# Nanobody variants against a ketosteroid isomerase-related protein

The target is a ketosteroid isomerase-related protein from the Terrabacteria group. Its site combines a helical stretch, several strands and the neighbouring loops.

Target sequence: MTKNQEFFQKVNEAFASGDVDFLMENLAEDIQWEMVGNQKIQGKESVMEMLEPMRGVTLKDYVTNNIITHGNVAVIEGKMTVPDDGKDKTYAFCDIYKLHKFKNGKIKELTAFLIEVDEA

Starting nanobody (VHH): EVQLVESGGGLVQAGGSLRLFCAASGFTFDDYIMAWLRQAPGKRREWVAYIVSDGRTFYADSVRDRFTISRDNAKNTVSLQMNSLKPEDTAIYFCAAKSIYSIVVTLAPFEFDHWGQGTQVTVSS

Structure prediction before any mutation:
Amino acid sequence: MTKNQEFFQKVNEAFASGDVDFLMENLAEDIQWEMVGNQKIQGKESVMEMLEPMRGVTLKDYVTNNIITHGNVAVIEGKMTVPDDGKDKTYAFCDIYKLHKFKNGKIKELTAFLIEVDEA
Amino acid sequence: EVQLVESGGGLVQAGGSLRLFCAASGFTFDDYIMAWLRQAPGKRREWVAYIVSDGRTFYADSVRDRFTISRDNAKNTVSLQMNSLKPEDTAIYFCAAKSIYSIVVTLAPFEFDHWGQGTQVTVSS
């Protein structure tokens, strides 16, 4: 596993456990975060406001299938299942990360694709 | 059926206090972040304060140290204590709710799942 693949493994673990501090430490100041079909968030402070409510929220069924890295770009794809008012909903995700530099970079861009799939 | 019902709005002199209440029903209250937002005439709606189910509270800079949000999970209520009110606090105040799991899905914590009708707060000079 490359150093960048190890980094993105930790990014996914942070999302699954609500480790907002780890996530914030690894964002560039000028980060752009897009949830495709929903909204775009610009800047590290705005991302912190978005992430703070999830602090400490643990997801049991957050599964990463693939981490694909090429230069300063990574694609992370997997599935998660979350409760939804008495039913579970399963989502497939495919997130594209761009680091601000190749080695020891911080996340400068995140483009997230999230699609609800057949219910569990 | 989901309902959020605000109360406690009114007219108050600058420097005064008001306490807003929101009664919630129709969803699992403990799975939701509860929030107050406001919309002044001619302005976009802005968030004011929110409170996570574990009691942690968060405030917009413009109201920090003057407003206090609290929740009662046993009664499914959220409140906003507003002290040292200023004319710029004049707005319609809305109670809103966001599922903690919906944040993970949308990454849009301020696109709330449920909204109340709003209650008017007017602060006179």
């Amino acid at each position: 596993m490359t150093k960048n693949q190890e980094f993105f493994q930790k990014v996914n673990e942070a999302f699954a456990s609500g480790d907002v501090d780890f996530l914030m430490e690894n964002l560039a100041e000028d980060i752009q975060w897009e949830m495709v079909g929903n909204q775009k968030i610009q800047g590290k402070e705005s991302v912190m406001e978005m992430l703070e409510p999830m602090r400490g929220v643990t997801l049991k069924d957050y599964v990463t299938n693939n981490i694909i890295t090429h230069g300063n770009v990574a694609v992370i794809e997997g599935k998660m299942t979350v409760p939804d008012d008495g039913k579970d909903k399963t989502y497939a995700f495919c997130d594209i990360y761009k680091l601000h530099k190749f080695k020891n970079g911080k996340i400068k861009e995140l483009t997230a694709f999230l699609i609800e799939v057949d219910e569990a | 059926e989901v309902q959020l019902v605000e109360s406690g709005g009114g007219l108050v002199q600058a420097g005064g206090s008001l306490r807003l209440f929101c009664a919630a029903s129709g969803f699992t209250f403990d799975d939701y972040i509860m929030a107050w937002l406001r919309q002044a005439p001619g302005k976009r709606r802005e968030w004011v304060a929110y409170i996570v189910s574990d009691g942690r509270t968060f405030y917009a800079d413009s109201v920090r140290d003057r407003f206090t949000i609290s929740r009662d999970n046993a009664k499914n209520t959220v409140s906003l204590q507003m002290n040292s009110l200023k004319p710029e606090d004049t707005a319609i105040y809305f109670c809103a709710a966001k599922s903690i799991y919906s944040i993970v899905v949308t990454l849009a914590p301020f696109e709330f799942d449920h909204w109340g009708q709003g209650t008017q707060v007017t602060v006179s000079s």

Every structure and effect described here comes from a computer prediction, not a measurement. Numbering runs sequentially along each chain and follows no antibody scheme. Each candidate is built on and compared with the reference, meaning the best design so far. Swaps are always in the nanobody, and I mark the target's residues as such.

## The CDRs along the target's helix

Candidate 1 has leucine in place of Ile33 in CDR1 and leucine in place of Pro109 in CDR3, which appears inconsequential for predicted binding. Position 33 still rests on target Pro53 and position 109 on target Met50, both in the helix, while nanobody Tyr32 picks up contact with target Asp85. Nonpolar side chains cover the same nonpolar spots as before, which may be why little changes. The start remains the reference.

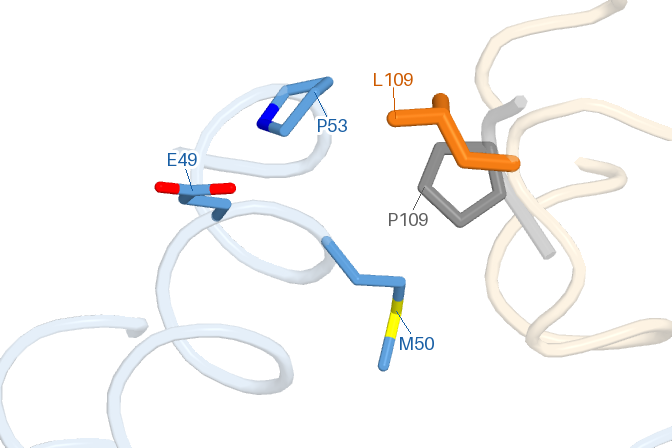
Leucine in place of Pro109, with the old side chain gray, the new one orange, and target Glu49, Met50 and Pro53 blue. In every panel, a dashed line is a polar contact in that particular model; the text follows the consensus of the predictions, so the two can differ.

Candidate 2 puts methionine in place of Val52 and glutamine in place of Phe58, both in CDR2. Going by the prediction, I'd call the pair neutral for binding. The longer methionine settles against target Pro53, which valine only grazes, but glutamine gives up the ring's contact with target Glu52. The gain and loss could cancel, or both could be minor. Neither swap is kept.

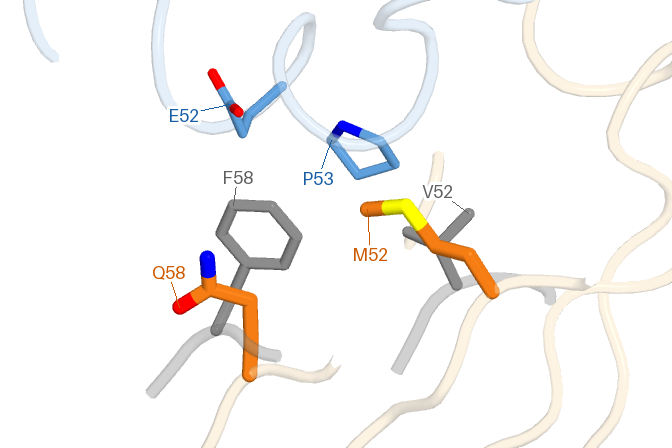
Methionine in place of Val52 and glutamine in place of Phe58, with target Glu52 and Pro53.

Candidate 3, with valine in place of Ile33 and glutamine in place of Ala108 in CDR3, appears to impair predicted binding. In the reference, Ile33 lies against target Pro53, and Ala108 brushes target Gln39 and Met50. The variant cannot be placed reliably on the target, so there are no new contacts to explain the decline, and it is dropped.

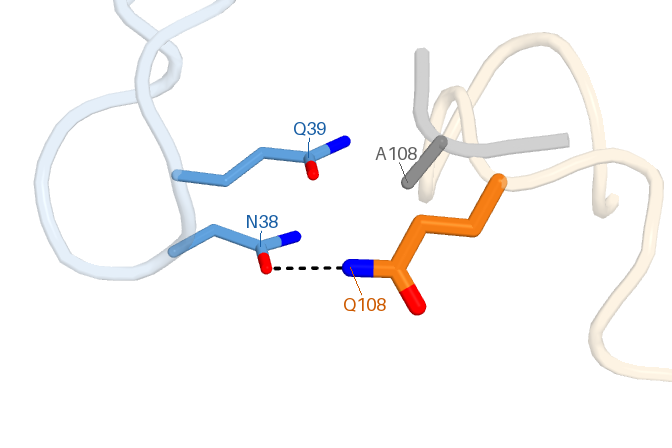
Glutamine in place of Ala108, with target Asn38 and Gln39.

Given lysine in place of Arg56 in CDR2 and glycine in place of Ala108, the model expects diminished binding for candidate 4. Arg56 lies along target Arg55 and hydrogen bonds to its backbone, despite their shared positive charge. Lysine keeps the charge but lacks arginine's flat, donor-rich end, and glycine may loosen CDR3. Both ideas are speculative, since the variant's placement is uncertain. The reference stands.

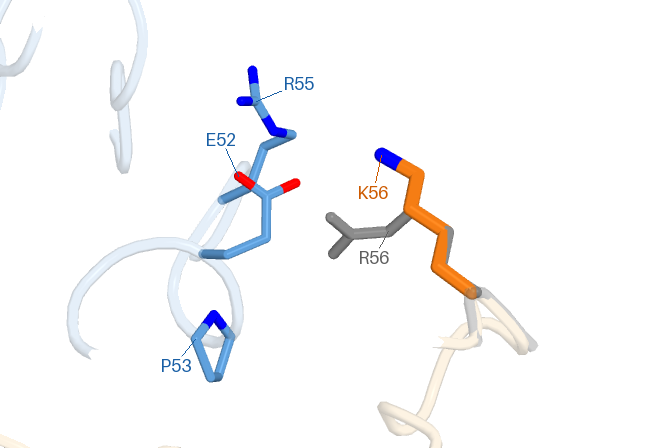
Lysine in place of Arg56, overlaid on the earlier design's pose, with target Glu52, Pro53 and Arg55.

Candidate 5 carries lysine in place of Phe58 and leucine in place of Ala108, and its interface is predicted to bind about the same. Position 58 leaves target Glu52 and only skims target Glu49. Leu108 gains contact with target Asn38 and Gln39, but its neighbour Leu107 loses a backbone hydrogen bond to that glutamine. This may be an even trade, and the candidate is set aside.

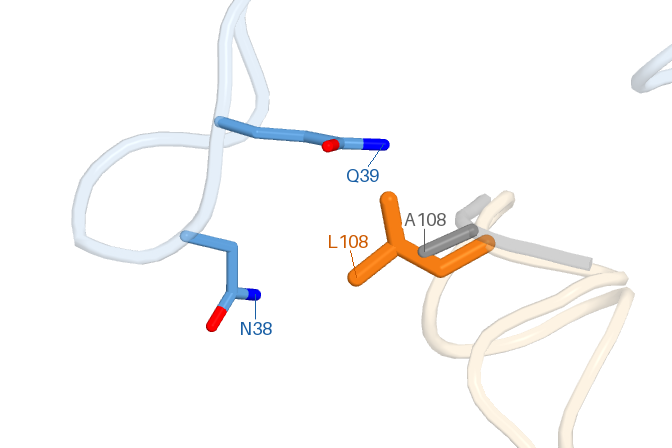
Leucine in place of Ala108, with target Asn38 and Gln39.

Candidate 6 combines leucine in place of Ile33 with lysine in place of Phe58. Relative to the reference, this strengthens the modelled association. Leu33 sits on target Pro53 as isoleucine does, and Lys58 again exchanges contact with target Glu52 for a glancing touch on target Glu49. A positive charge might suit these acidic surroundings, but the contacts don't really explain the gain, and each swap has already appeared in a neutral pair. Both go into the new reference.

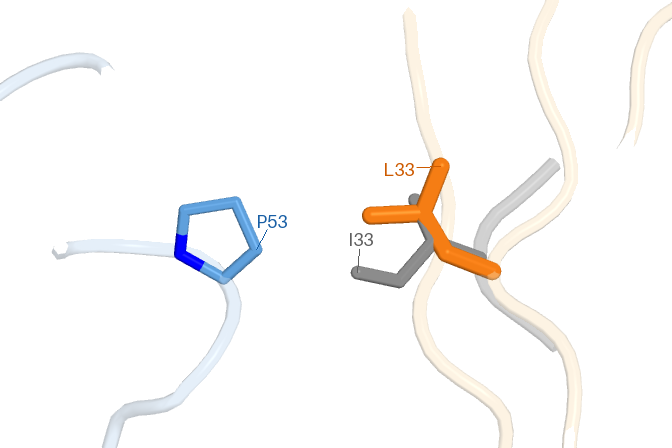
Leucine in place of Ile33, with target Pro53.

Candidate 7 has tyrosine in place of Thr28 in CDR1 and glutamate in place of Arg56, which appears detrimental to predicted binding. Tyr28 keeps the backbone hydrogen bond to target Asp85 and leans on target Asp85 and Gly86, but threonine's additional hydrogen bond is gone. Glu56 makes no lasting contact, while nanobody Lys58 now meets target Glu52. An acid near target Arg55 looks attractive on paper, yet it cannot donate the hydrogen bond that arginine gives to the target backbone, which may be part of the cost. Neither swap is kept.

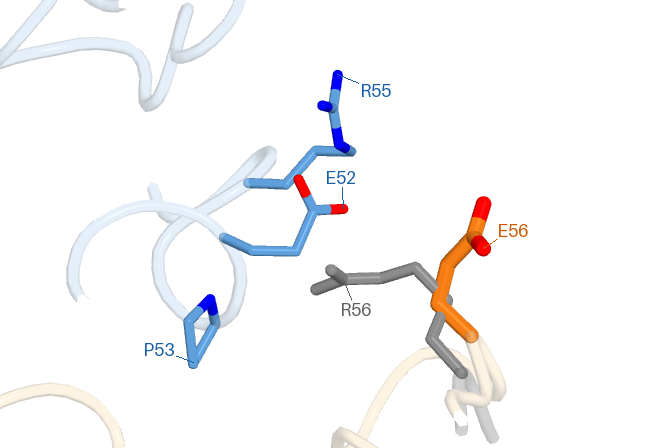
Glutamate in place of Arg56, with target Glu52, Pro53 and Arg55.

## Between the helix and the strands

Candidate 8 puts asparagine in place of Tyr32 in CDR1 and threonine in place of Leu107 in CDR3. I'd call it a predicted loser for binding. In the reference, Leu107 nestles among target Trp33, Met35 and Ile41 on the strands and target Met50 and Leu51 on the helix. The smaller, more polar threonine retains only the backbone hydrogen bond to target Gln39, and Asn32 loses tyrosine's hydrogen bond to target Asp85.

Elsewhere, nanobody Lys58 gains a salt bridge to target Glu49, and nanobody His114 a hydrogen bond to target Asp85. I suspect these cannot make up for the lost hydrophobic packing, though either swap could be responsible. The reference is unchanged.

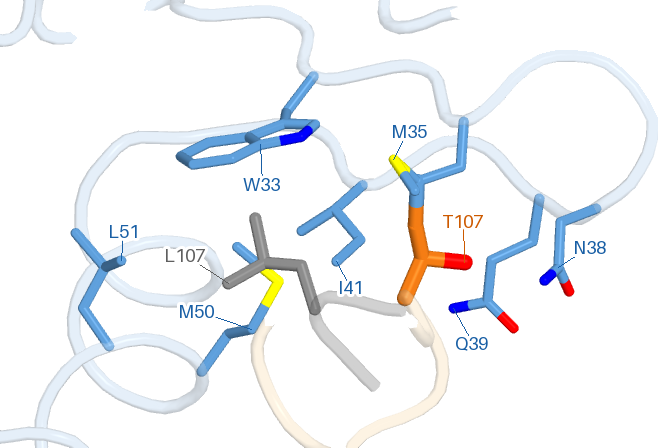
Threonine in place of Leu107, with target Trp33, Met35, Gln39, Ile41, Met50 and Leu51.

Candidate 9, with tryptophan in place of Leu33 and isoleucine in place of Phe110 in CDR3, appears to impair predicted binding severely. Trp33 still touches target Pro53, but Ile110 loses the ring's contact with target Met50. Nanobody Val52 and Ile103 gain contact with target Pro53 and Met54 respectively, while Leu107 loses its backbone bond to target Gln39. Such scattered changes suggest that the loops sit differently, whether from added bulk at 33 or lost support at 110. The pair is discarded.

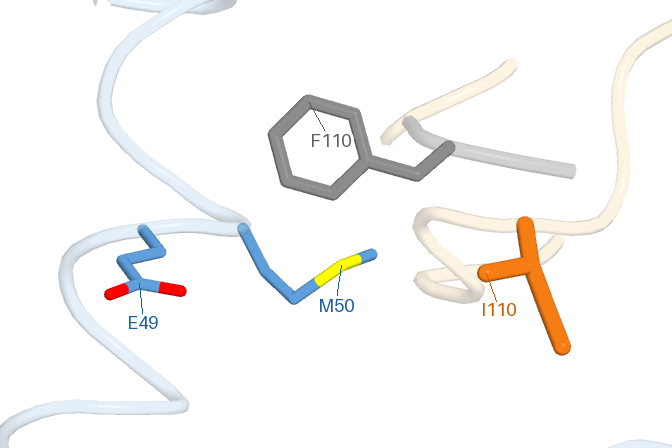
Isoleucine in place of Phe110, with target Glu49 and Met50.

Given tyrosine in place of Val105 and isoleucine in place of Leu107, both in CDR3, the model expects diminished binding for candidate 10. Val105 contacts target Val82, Tyr91 and Leu114. Tyrosine keeps the last of these and reaches target Leu59 and Met80, while nanobody Val104 loses target Leu59. Ile107 leaves leucine's whole hydrophobic cluster and merely grazes target Asn38. Since the two are isomers, shape may matter here, although the tyrosine could also be displacing the loop. Neither swap goes forward.

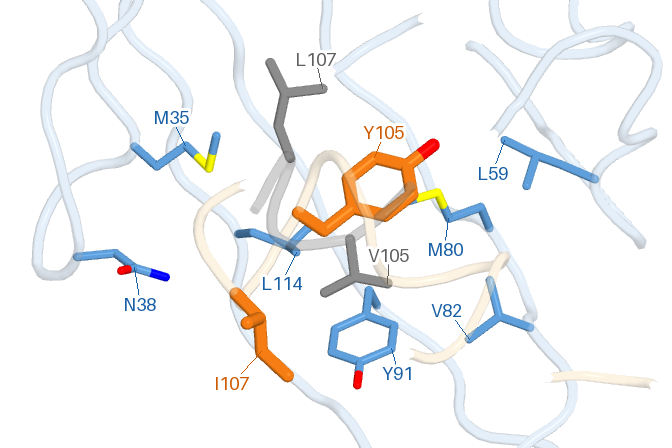
Tyrosine in place of Val105 and isoleucine in place of Leu107, with target Met35, Asn38, Leu59, Met80, Val82, Tyr91 and Leu114.

Candidate 11 carries tryptophan in place of Val104 and serine in place of Pro109, and its interface is predicted to bind worse. Tryptophan keeps valine's partners, target Met54, Leu59 and Met80, and adds target Val57. Nanobody Val52 and Ile103 also gain contact with the helix. Serine, however, gives up proline's packing against target Met50 and Pro53 and only brushes target Gln39. The large ring may crowd the site, or the polar serine may leave the helix poorly covered. The reference stays.

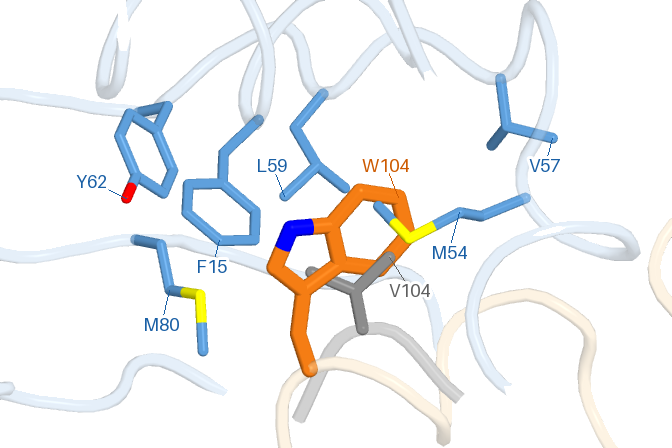
Tryptophan in place of Val104, with target Phe15, Met54, Val57, Leu59, Tyr62 and Met80.

Candidate 12 has aspartate in place of Ile103 and arginine in place of Pro109, both in CDR3. Relative to the reference, this greatly weakens the modelled association. Both original residues lie on target Pro53, and Pro109 also covers target Met50. No dependable bound structure emerges, so I can only infer that this nonpolar patch offers charged groups little in return for shedding water. The candidate is dropped.

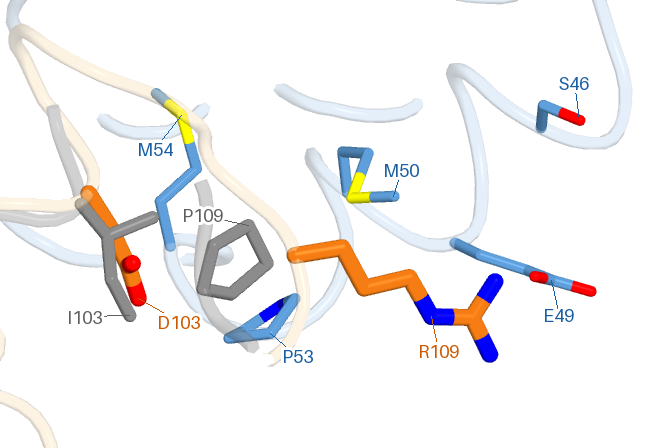
Aspartate in place of Ile103 and arginine in place of Pro109, overlaid on the earlier design's pose, with target Ser46, Glu49, Met50, Pro53 and Met54.

## CDR3 across the strands and loops

Candidate 13 puts valine in place of Ile103 and alanine in place of Val105, which appears highly detrimental to predicted binding. Position 103 comes off target Pro53 and just skims target Met80. Ala105 holds none of valine's contacts with target Val82, Tyr91 and Leu114. Both swaps remove carbon while staying nonpolar, so the side chains are probably too short, as a pair, to seat the loop. Neither is retained.

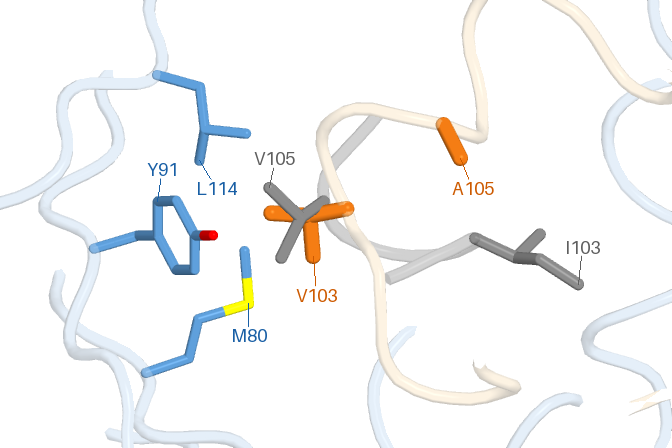
Valine in place of Ile103 and alanine in place of Val105, with the old nanobody overlaid on the new pose beside target Met80, Tyr91 and Leu114.

Candidate 14 has threonine in place of Val105 and isoleucine in place of Phe110. On the prediction, I'd call it a loser for binding. Thr105 keeps target Tyr91 and Leu114 but loses target Val82, and its hydroxyl may be a poor match for that surface. As in candidate 9, Ile110 lets go of target Met50, and Leu107 loses its backbone bond to target Gln39. The repetition casts suspicion on Ile110, though it is never tested alone. The reference holds.

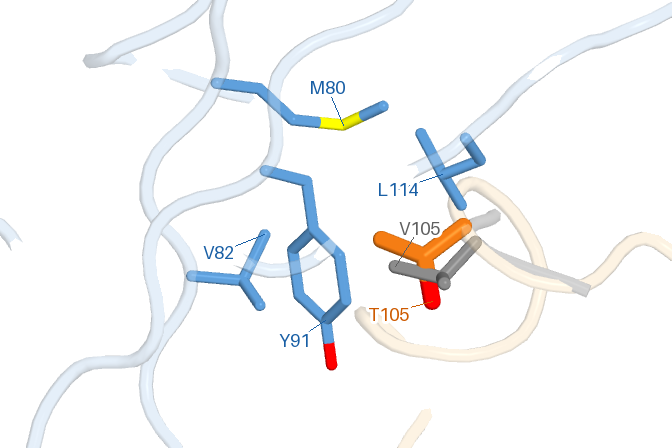
Threonine in place of Val105, with target Met80, Val82, Tyr91 and Leu114.

Candidate 15, with leucine in place of Val104 and serine in place of Ala108, appears to improve predicted binding. Leu104 keeps target Met54 and trades target Leu59 and Met80 for the target's aromatic Phe15 and Trp33. Serine, like alanine, makes only marginal contact. Nanobody Ile103 gains target Met50 and Met54 and Val52 gains target Pro53, although Arg56 stops resting on target Arg55. Leucine plausibly reaches deeper than valine without tryptophan's bulk, but its effect cannot be separated from serine's. Both enter the new reference.

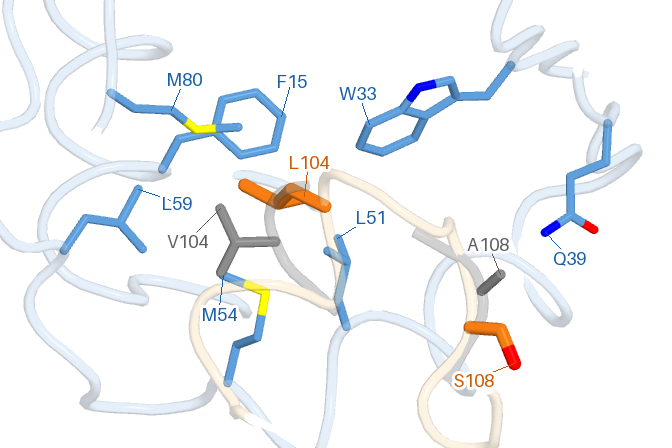
Leucine in place of Val104 and serine in place of Ala108, with target Phe15, Trp33, Gln39, Met54, Leu59 and Met80.

Given asparagine in place of Ser99 and glycine in place of Asp113, near opposite ends of CDR3, the model expects improved binding for candidate 16. Serine hardly reaches target Pro83, whereas the longer asparagine hydrogen bonds to its backbone. Nanobody Thr28 also regains hydrogen bonding to target Asp85. These bonds may secure the edge of the interface. Position 113 has no stable target contact before or after, but could act through charge or loop flexibility. Both swaps are kept.

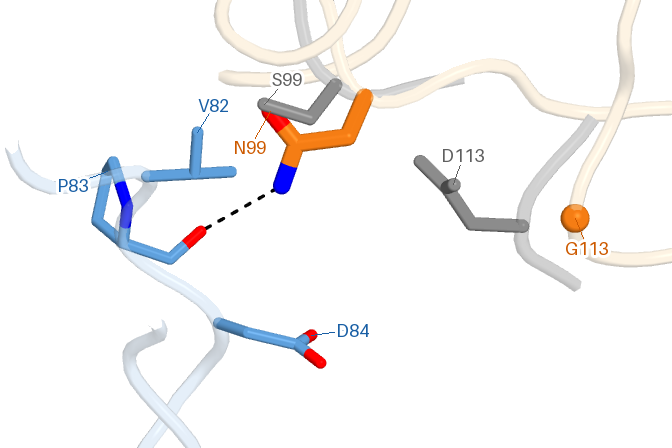
Asparagine in place of Ser99 and glycine in place of Asp113, with target Val82, Pro83 and Asp84.

## The whole interface

Candidate 16 is the best design overall, with a confidently modelled interface and predicted binding far better than the start's. It differs from the start by Leu33, Lys58, Asn99, Leu104, Ser108 and Gly113.

Final nanobody: EVQLVESGGGLVQAGGSLRLFCAASGFTFDDYLMAWLRQAPGKRREWVAYIVSDGRTKYADSVRDRFTISRDNAKNTVSLQMNSLKPEDTAIYFCAAKNIYSILVTLSPFEFGHWGQGTQVTVSS

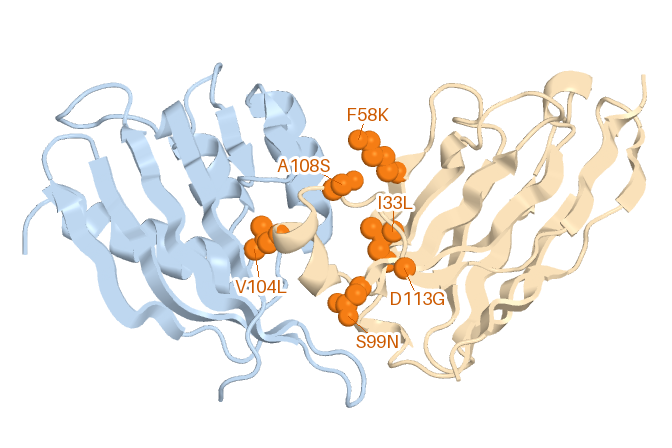
The final complex, with the target pale blue, the nanobody pale orange, and side chains that differ from the start as orange spheres.

The predictions favor a hydrophobic CDR3 with closely fitted side chains. Ile103 covers the helix, Leu104 reaches target Phe15, Trp33 and Met54, Val105 meets target Tyr91 and Leu114, and Leu107 sits among target Trp33, Met35, Ile41 and Met50. Nanobody Ile100 and Tyr101 extend this surface onto the target's loops, while Leu33, Tyr50 and Val52 gather around target Pro53. A nonpolar residue at 109 and phenylalanine at 110 also look worth keeping.

Around that core, the predictions favor polar partners. Arg56 hydrogen bonds to the target backbone and forms a salt bridge with target Glu52. Nanobody Asn99, Tyr32 and Thr28 bond to target Pro83, Asp84 and Asp85 respectively, and nanobody Asp31 pairs with target Lys60. The backbone bond to target Gln39 now comes from nanobody Thr106.

Because every swap comes paired with another, the cautions are provisional. The predictions argue against charges at 103 and 109, shrinking 103 and 105 together, large aromatic rings at 33, 104 or 105, and replacing Arg56 or Leu107. They favor medium-sized aliphatic side chains in the centre of the site and hydrogen-bonding ones at its rim.